# Designing a minibinder against an Archaeoglobus nucleotidyltransferase domain

The target is a nucleotidyltransferase domain-containing protein from Archaeoglobus sp., possibly just one domain of it. The site considered here is mostly helical, with a few adjoining loop residues.

Target sequence: MTTDVRAHTVDESEREKIVKKLTEVLRGKEEVIFAYLHGSFLTGNFRDVDVAVYLTESKDVSYELNLEVELKEILKLPVDVRILNSAPLSFRFNVIKNGLILFSRDERARSEFESKTISEYHDFAYFRKRYRREALGI

Starting binder sequence: SLFELLREGNYEEAFPLFKEFFIKHVGKEEFDEFVDEVIDDADDDDGEDAILEAMPKYAYSLYEFLNQ

Predicted complex (target, then binder):
Amino acid sequence: MTTDVRAHTVDESEREKIVKKLTEVLRGKEEVIFAYLHGSFLTGNFRDVDVAVYLTESKDVSYELNLEVELKEILKLPVDVRILNSAPLSFRFNVIKNGLILFSRDERARSEFESKTISEYHDFAYFRKRYRREALGI
Amino acid sequence: SLFELLREGNYEEAFPLFKEFFIKHVGKEEFDEFVDEVIDDADDDDGEDAILEAMPKYAYSLYEFLNQ
């Protein structure tokens, strides 16, 4: 089978070990300012471990792919990596709202990122509500 | 460019660029919700035509919002 769509489940002890190891690896990367764990790993069965990272400077998709390979080899689980710096608004907001902070080496930068994302999301929600009323009549 | 195509009335050609623009800045889930709402609001119209008719106003409004 060329694609593994199998959902995974782990008990709480295994979950804590995965989180600790992931945190250690990511904290060792100087370019990673802060990182979140998100997605279904936090809530139950999961297809992969979803990680979001905020970097000192934006990087291309090759960074995500290389880090995914490294983390998969270390954790022995599929890993999905997304860079937060230029991610879509709704993705950033969902990570902030529903994610678990793994670590941060600059809490001021993280607070500013979260505040800006929340403000942008709130403004978008207001824009969407106005558009629906004025253009669609709902 | 997306807005050049919209200005020219080339809506069918503009749509893939509008989709890419929307998803890049906002997200795919929100784009799918926009499409669903427009299709649900359409009465006897083809849903595809309804989307193309709604696109220009939304695109200009979204652009304005993103550049505030």

All structures and binding effects described here are predicted by computation, and none is measured. The binder has 68 residues, so higher residue numbers always belong to the target, and it begins without a reliable placement. Each mutant is compared with the parent sequence, meaning the best design so far.

## Binder helix 2 and its neighbors

What happens with Lys24 to Gln, Val26 to Met, Glu37 to Tyr and Ala54 to Val?

Result: Predicted affinity decreases, and the parent sequence stays. The substitutions remove charges and add hydrophobic bulk, but neither design is placed reliably enough for contacts to explain the difference.

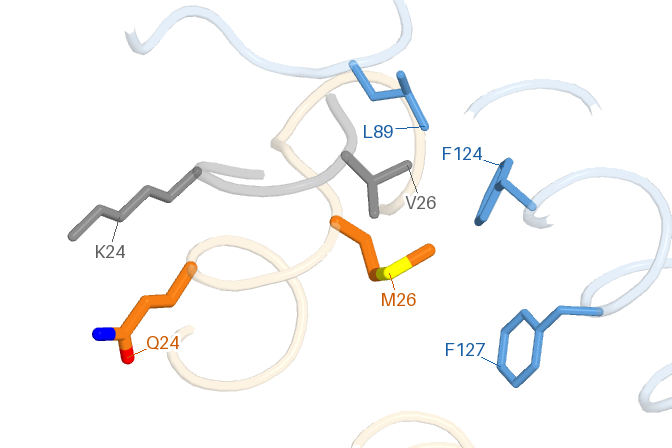
Val26 to Met and Lys24 to Gln, with old side chains gray, new ones orange, and target Leu89, Phe124 and Phe127 blue. Throughout, dashed lines are the polar contacts of just the one model drawn; the text counts only contacts that most of the models share.

How does the binder fare with Val26 to Asn, Gly27 to Tyr, Asp41 to Gly and Tyr58 to Leu?

Result: This mutant also decreases predicted affinity and is set aside. A loop loses a flexible glycine while helix 3 gains one, with no dependable interface to interpret.

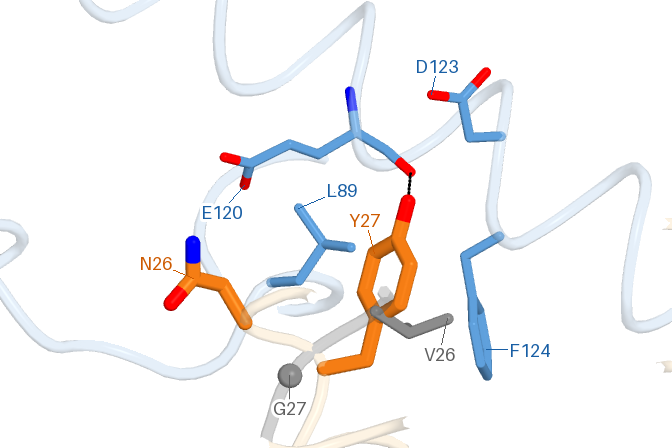
Gly27 to Tyr and Val26 to Asn near target Leu89, Glu120, Asp123 and Phe124, with the old binder overlaid on the new pose.

What follows from Glu33 to Trp, Glu37 to Trp and Phe65 to His?

Result: Predicted affinity decreases, so the starting design remains the parent sequence. Large aromatic rings replace acids on helix 3, yet the binder's position is still uncertain.

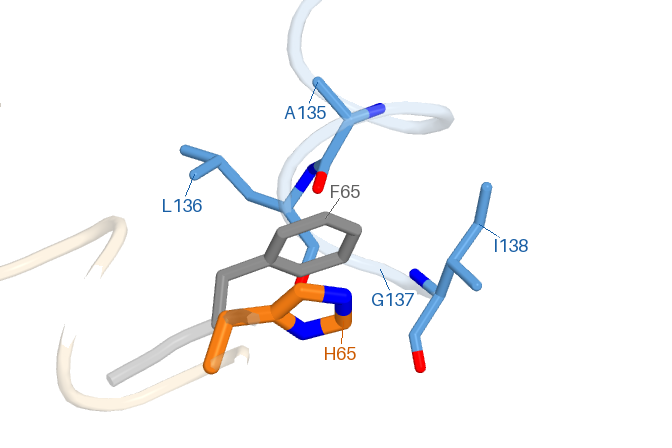
Phe65 to His near target Ala135, Leu136 and Ile138, with the old binder overlaid on the new pose.

What do Lys24 to Asp and Val26 to Ile do together?

Result: Predicted affinity increases greatly, and both substitutions carry forward. The binder now has a defined placement. Its Ile26 forms backbone-to-backbone hydrogen bonds with target Leu89 and Ser90 and rests against Leu89 and Phe124, while its Asp24 only grazes Ser86, Ala87 and Pro88. Isoleucine keeps valine's branching and adds a carbon, which may fill this hydrophobic spot better, although neither substitution is tested alone.

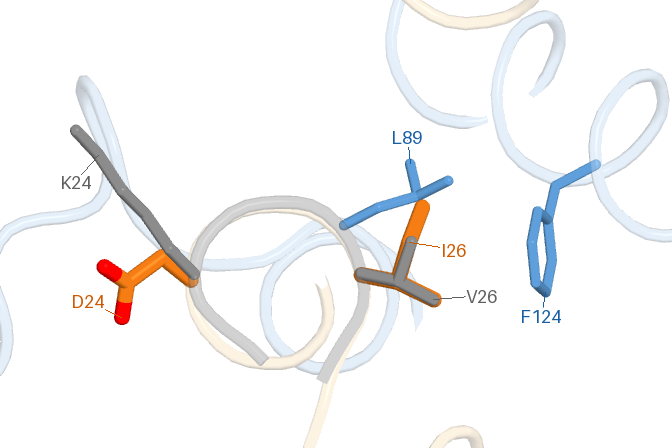
Val26 to Ile and Lys24 to Asp, with target Leu89 and Phe124.

How does this parent sequence respond to Ile26 to Met, Glu33 to Arg and Phe65 to Tyr?

Result: A large decrease in predicted affinity rules the mutant out, and its placement is uncertain. In the parent sequence, Glu33 forms a salt bridge with target Arg128, and Phe65 lies against Asp123, Phe124 and Phe127. Charge reversal, the added hydroxyl or the loss of Ile26's shape could each contribute.

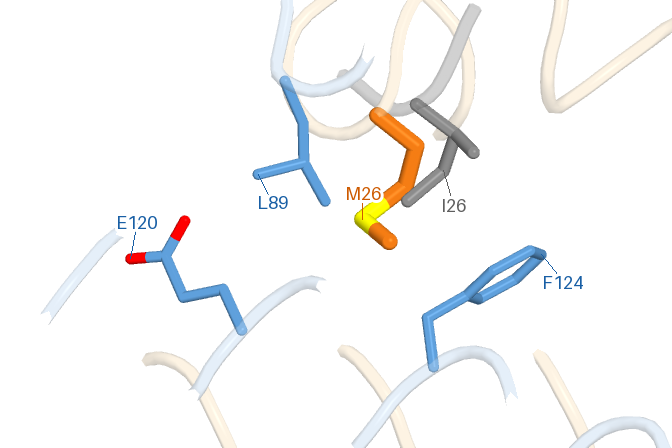
Ile26 to Met, with target Leu89, Glu120 and Phe124.

## Binder helix 3 and the target's arginines

What is the effect of Glu37 to Asp alone?

Result: Predicted affinity increases, and Asp37 is kept. Like the glutamate, it forms salt bridges with target Arg128 and Arg132 and sits against Arg132, but it also contacts Ile138. Since the charge is unchanged, the benefit plausibly comes from a shorter, less flexible side chain fitting more closely.

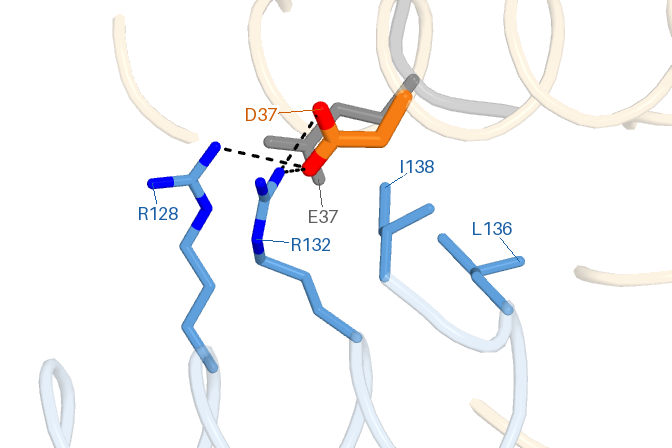
Glu37 to Asp, with target Arg128, Arg132, Leu136 and Ile138.

What comes of combining Glu12 to Pro, Glu30 to Gly, Glu33 to Asp and Tyr58 to Phe?

Result: Predicted affinity decreases sharply, and nothing is retained. The parent's Glu30 hydrogen-bonds to target Ser90 and leans on Phe124, whereas the mutant has no trustworthy pose. Proline and glycine both tend to destabilize helices, so even position 12, which lacks a steady target contact, could matter through the fold.

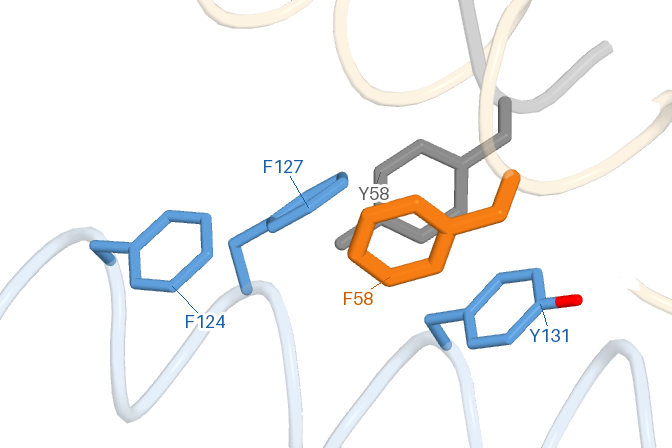
Tyr58 to Phe, with target Phe124, Phe127 and Tyr131.

How do Ile26 to Leu, Glu30 to Gln, Val38 to Ala and Phe65 to Trp affect the design?

Result: They greatly decrease predicted affinity and are dropped. No clear binding arrangement survives. Binder Ile26, Glu30 and Phe65 all meet target Phe124 in the parent sequence, so individually conservative changes may add up to a poor fit around that ring.

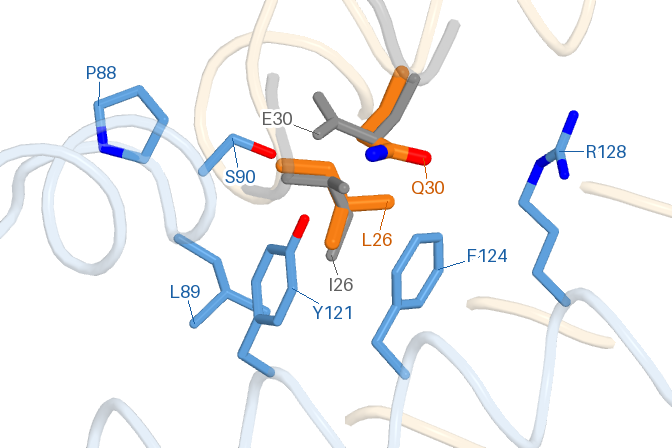
Ile26 to Leu and Glu30 to Gln, with target Leu89, Ser90, Phe124 and Arg128.

What about Asp24 to Val, Glu33 to Asp, Asp37 to His and Ala54 to Phe?

Result: Predicted affinity decreases steeply, leaving the parent sequence in place. Binder His37 lies against target Tyr131 and Arg132 but lacks the aspartate's salt bridges. Asp33 pairs with Arg132 instead of Arg128 and hydrogen-bonds to Tyr131. Val24 remains peripheral, Phe54 finds no lasting contact, and Asp41 loses its contact with target Leu136. Poorer charge pairing with Arg128 is one plausible cause.

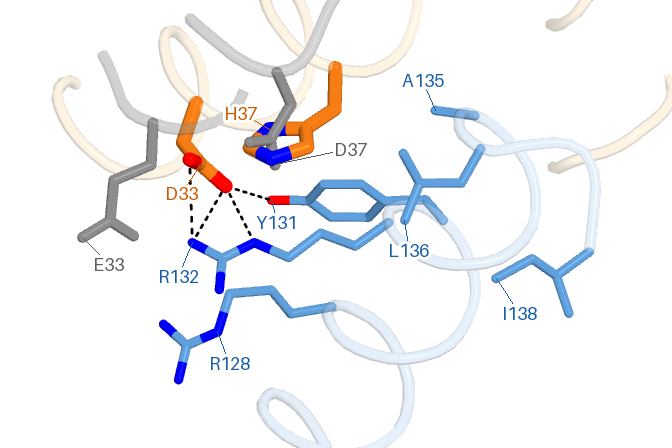
Asp37 to His and Glu33 to Asp, with target Arg128, Tyr131 and Arg132.

Where do His25 to Asn, Glu30 to Gln, Asp37 to Glu and Val38 to Pro lead?

Result: There is a large decrease in predicted affinity, and the mutant is discarded. It cannot be positioned with confidence. Binder Val38 only brushes target Tyr131 and Leu136 beforehand, but proline there could distort helix 3. The mutant also undoes the favorable shortening at position 37 and neutralizes Glu30.

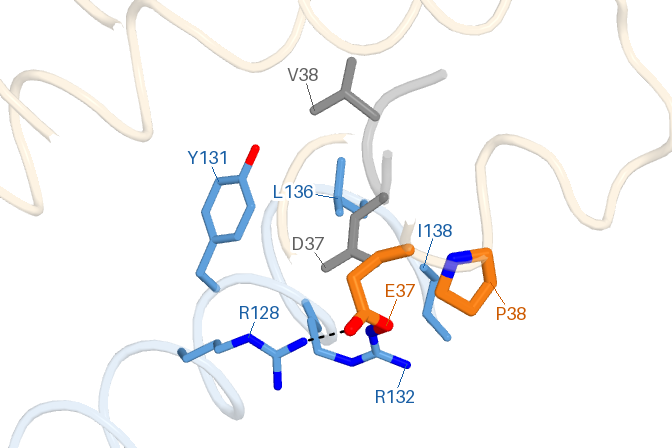
Asp37 to Glu and Val38 to Pro, with target Arg128, Tyr131, Arg132 and Leu136.

## The edges of the site and binder helix 4

What does His25 to Lys do by itself?

Result: It decreases predicted affinity, so His25 stays. Either residue makes a backbone hydrogen bond with target Leu89, but in the mutant binder Phe22 loses its packing with Phe124, and binder Phe34 with Tyr131. The side chain may therefore influence how the rest of the binder sits.

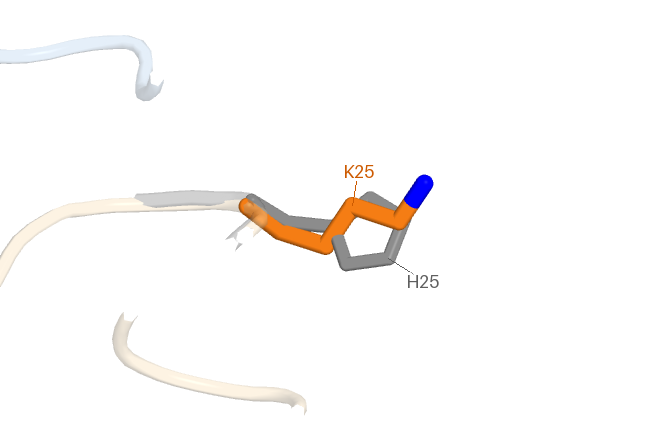
His25 to Lys, with no target residue near enough to be drawn.

How does a mutant with Glu29 to Asp, Asp41 to Ala and Tyr58 to Phe compare?

Result: Predicted affinity increases, and all three substitutions enter the parent sequence. Binder Ala41 keeps the contact with target Leu136 and adds Ile138, suggesting that a small nonpolar residue suits this hydrophobic edge better than an acid. Phe58 meets Phe127 and Tyr131 as the tyrosine does, so the hydroxyl appears dispensable. Position 29 has no steady contact before or after. Elsewhere, binder Val38 settles against Leu136 while Leu62 leaves Phe127. No single substitution can be credited.

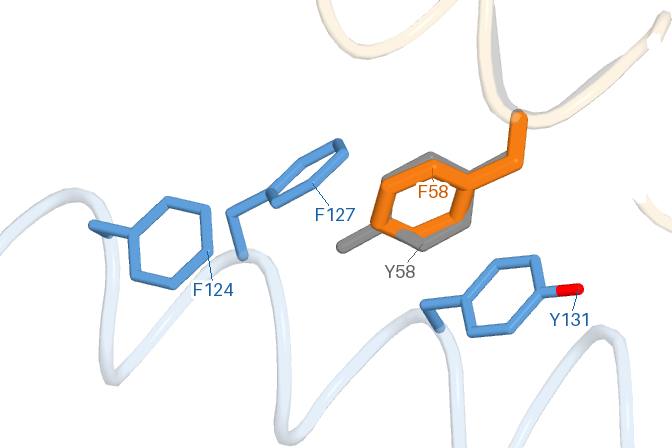
Tyr58 to Phe beside target Phe124, Phe127 and Tyr131.

What happens with Gly27 to Gln, Val38 to Met and Phe58 to Ser?

Result: Predicted affinity decreases greatly, and the parent sequence stands. The pose becomes unreliable. Serine removes the ring that lies against target Phe127 and Tyr131, methionine may crowd Leu136, and glutamine may strain the binder loop beside Pro88 and Ser90.

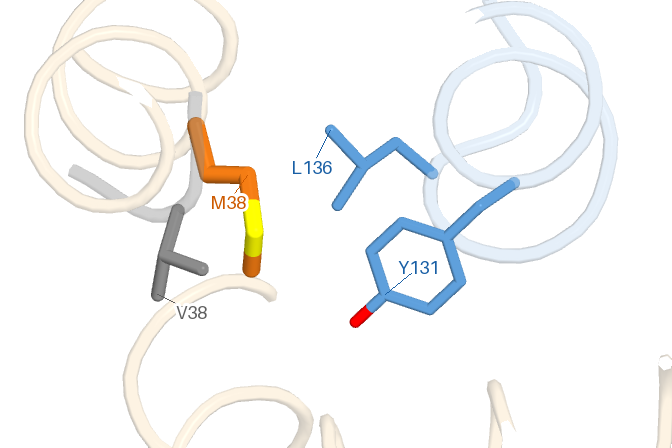
Val38 to Met, with target Tyr131 and Leu136.

What is the outcome of Glu30 to Lys with Ala54 to Leu?

Result: The pair sharply decreases predicted affinity and is not kept. The binder loses its defined position. Lysine replaces the acid that hydrogen-bonds to target Ser90 and may be repelled by nearby Arg128. Leucine also adds bulk where Ala54 just reaches Tyr131.

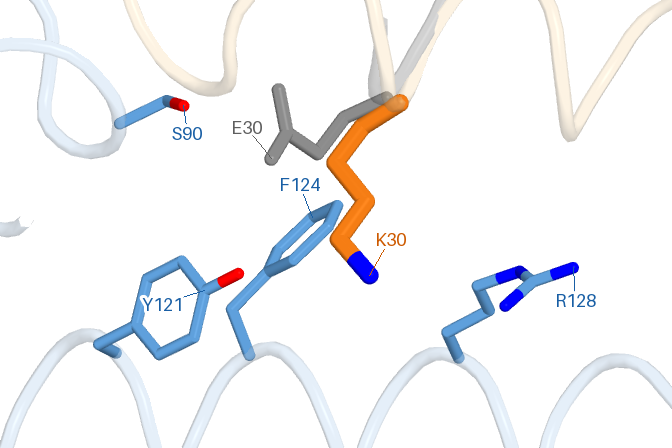
Glu30 to Lys near target Ser90, Tyr121, Phe124 and Arg128, with the mutant overlaid on the earlier design's pose.

## The target's aromatic surface

How do Phe21 to Trp, Phe22 to Met, Asp40 to Glu and Ser61 to Gln fare?

Result: Predicted affinity increases, making this the parent sequence. Where Asp40 has no steady contact, the longer Glu40 forms a salt bridge with target Arg132 and touches Ile138. Gln61 preserves the contact with Phe127, Met22 meets Phe124 more lightly than before, and position 21 stays off the interface. Binder Ala54 gains a backbone hydrogen bond to Tyr131 and Leu62 packs against Phe124 and Phe127, while Asp37 loses Ile138. The benefit may be spread across these adjustments.

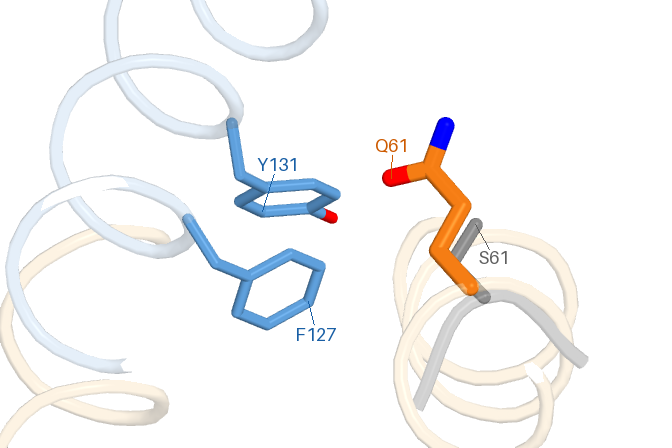
Ser61 to Gln, with target Phe127 and Tyr131.

What does the single substitution Phe34 to Val do?

Result: Predicted affinity decreases by a wide margin, so Phe34 remains. Its ring rests on target Tyr131, whereas valine only skims Phe124 and Arg128. Binder Ile26 also loses its backbone bond with Leu89, Glu30 its bond to Ser90, and Phe65 its contact with Phe124. New contacts, including binder Phe58 with Phe124, apparently do not compensate. A large side chain here seems to support the seating of the whole interface.

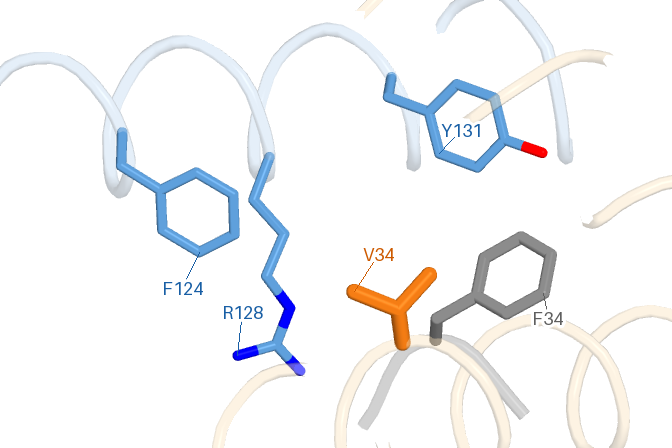
Phe34 to Val, with target Phe124, Arg128 and Tyr131.

What follows from Glu30 to Gln, Glu40 to Ala and Phe58 to Leu?

Result: The decrease in predicted affinity is large, and none is carried forward. The mutant has no convincing placement. Alanine cannot reproduce Glu40's salt bridge with target Arg132, Gln30 removes another negative charge, and leucine offers no flat ring to Phe127 and Tyr131. Any of these could be responsible.

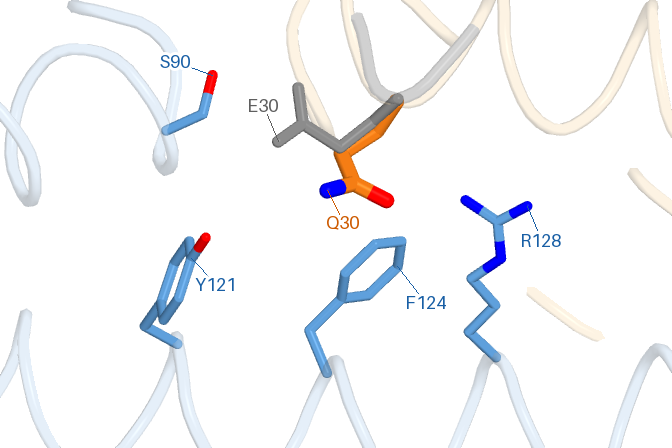
Glu30 to Gln, with target Ser90, Tyr121, Phe124 and Arg128.

How does the binder respond to Lys19 to Arg, Glu33 to Ile and Phe34 to Trp?

Result: Predicted affinity increases, and all three are adopted. Binder Trp34 keeps the packing against target Tyr131 and adds a hydrogen bond to it. Ile33 gives up the salt bridge with Arg128, and position 19 still has no steady contact. Binder Glu30 now pairs with Arg128 and releases Ser90, which gains hydrogen bonds from Asp29 and the Ile26 backbone. The Asp37 bridge to Arg128 and the Glu40 bridge to Arg132 disappear. Tryptophan's combination of a broad ring and a hydrogen-bond donor may help, though its effect is not isolated.

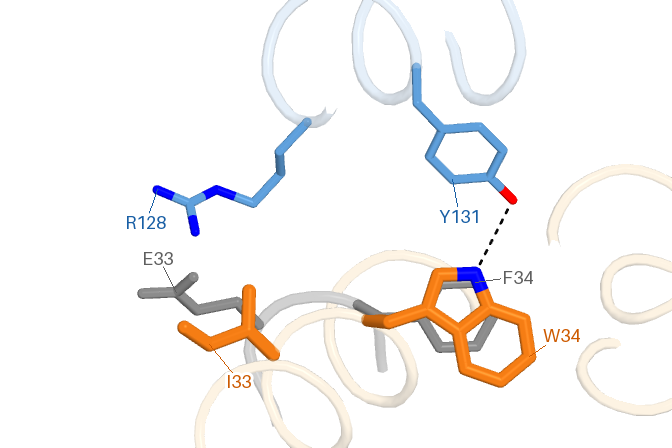
Phe34 to Trp and Glu33 to Ile, with target Arg128 and Tyr131.

## The whole interface

That mutant is the best design overall, with a confidently modelled interface and a large increase in predicted affinity over the start. It carries Arg19, Trp21, Met22, Asp24, Ile26, Asp29, Ile33, Trp34, Asp37, Glu40, Ala41, Phe58 and Gln61 in place of the starting residues.

Final binder sequence: SLFELLREGNYEEAFPLFREWMIDHIGKDEFDIWVDDVIEAADDDDGEDAILEAMPKFAYQLYEFLNQ

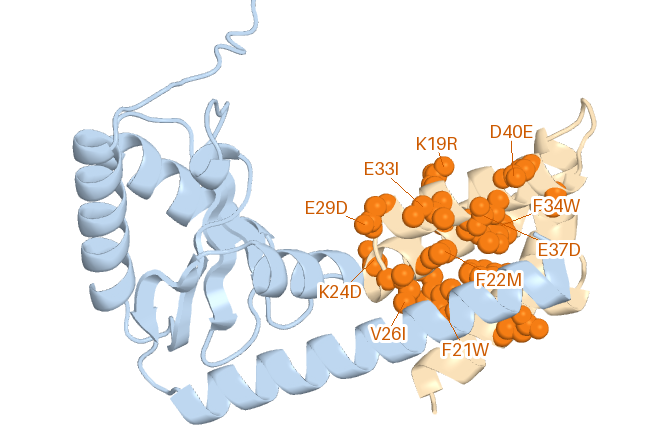
The final complex, with the target pale blue, the binder pale orange and side chains that differ from the start shown as orange spheres.

The predictions favor a binder whose backbone at His25 and Ile26 hydrogen-bonds to the target's Leu89 and Ser90 segment, with the isoleucine against Phe124. They favor large aromatics on the target's rings: position 34 against Tyr131, position 58 against Phe127 and Tyr131, and Phe65 against Phe124 and Phe127, supported by Gln61 and Leu62.

Around that core, they favor well-placed acids, with binder Asp29 at Ser90, Glu30 at Tyr121 and Arg128, and the short Asp37 at Arg132. Compact nonpolar residues at binder positions 38 and 41 suit target Leu136.

The clearest things to avoid, judging by single substitutions, are valine at 34, lysine at 25 and the longer glutamate at 37. Predicted affinity also decreases in every mutant that replaces Glu30, Val38 or Phe65, removes the ring at 58 or puts proline in a helix, although those substitutions always come with others.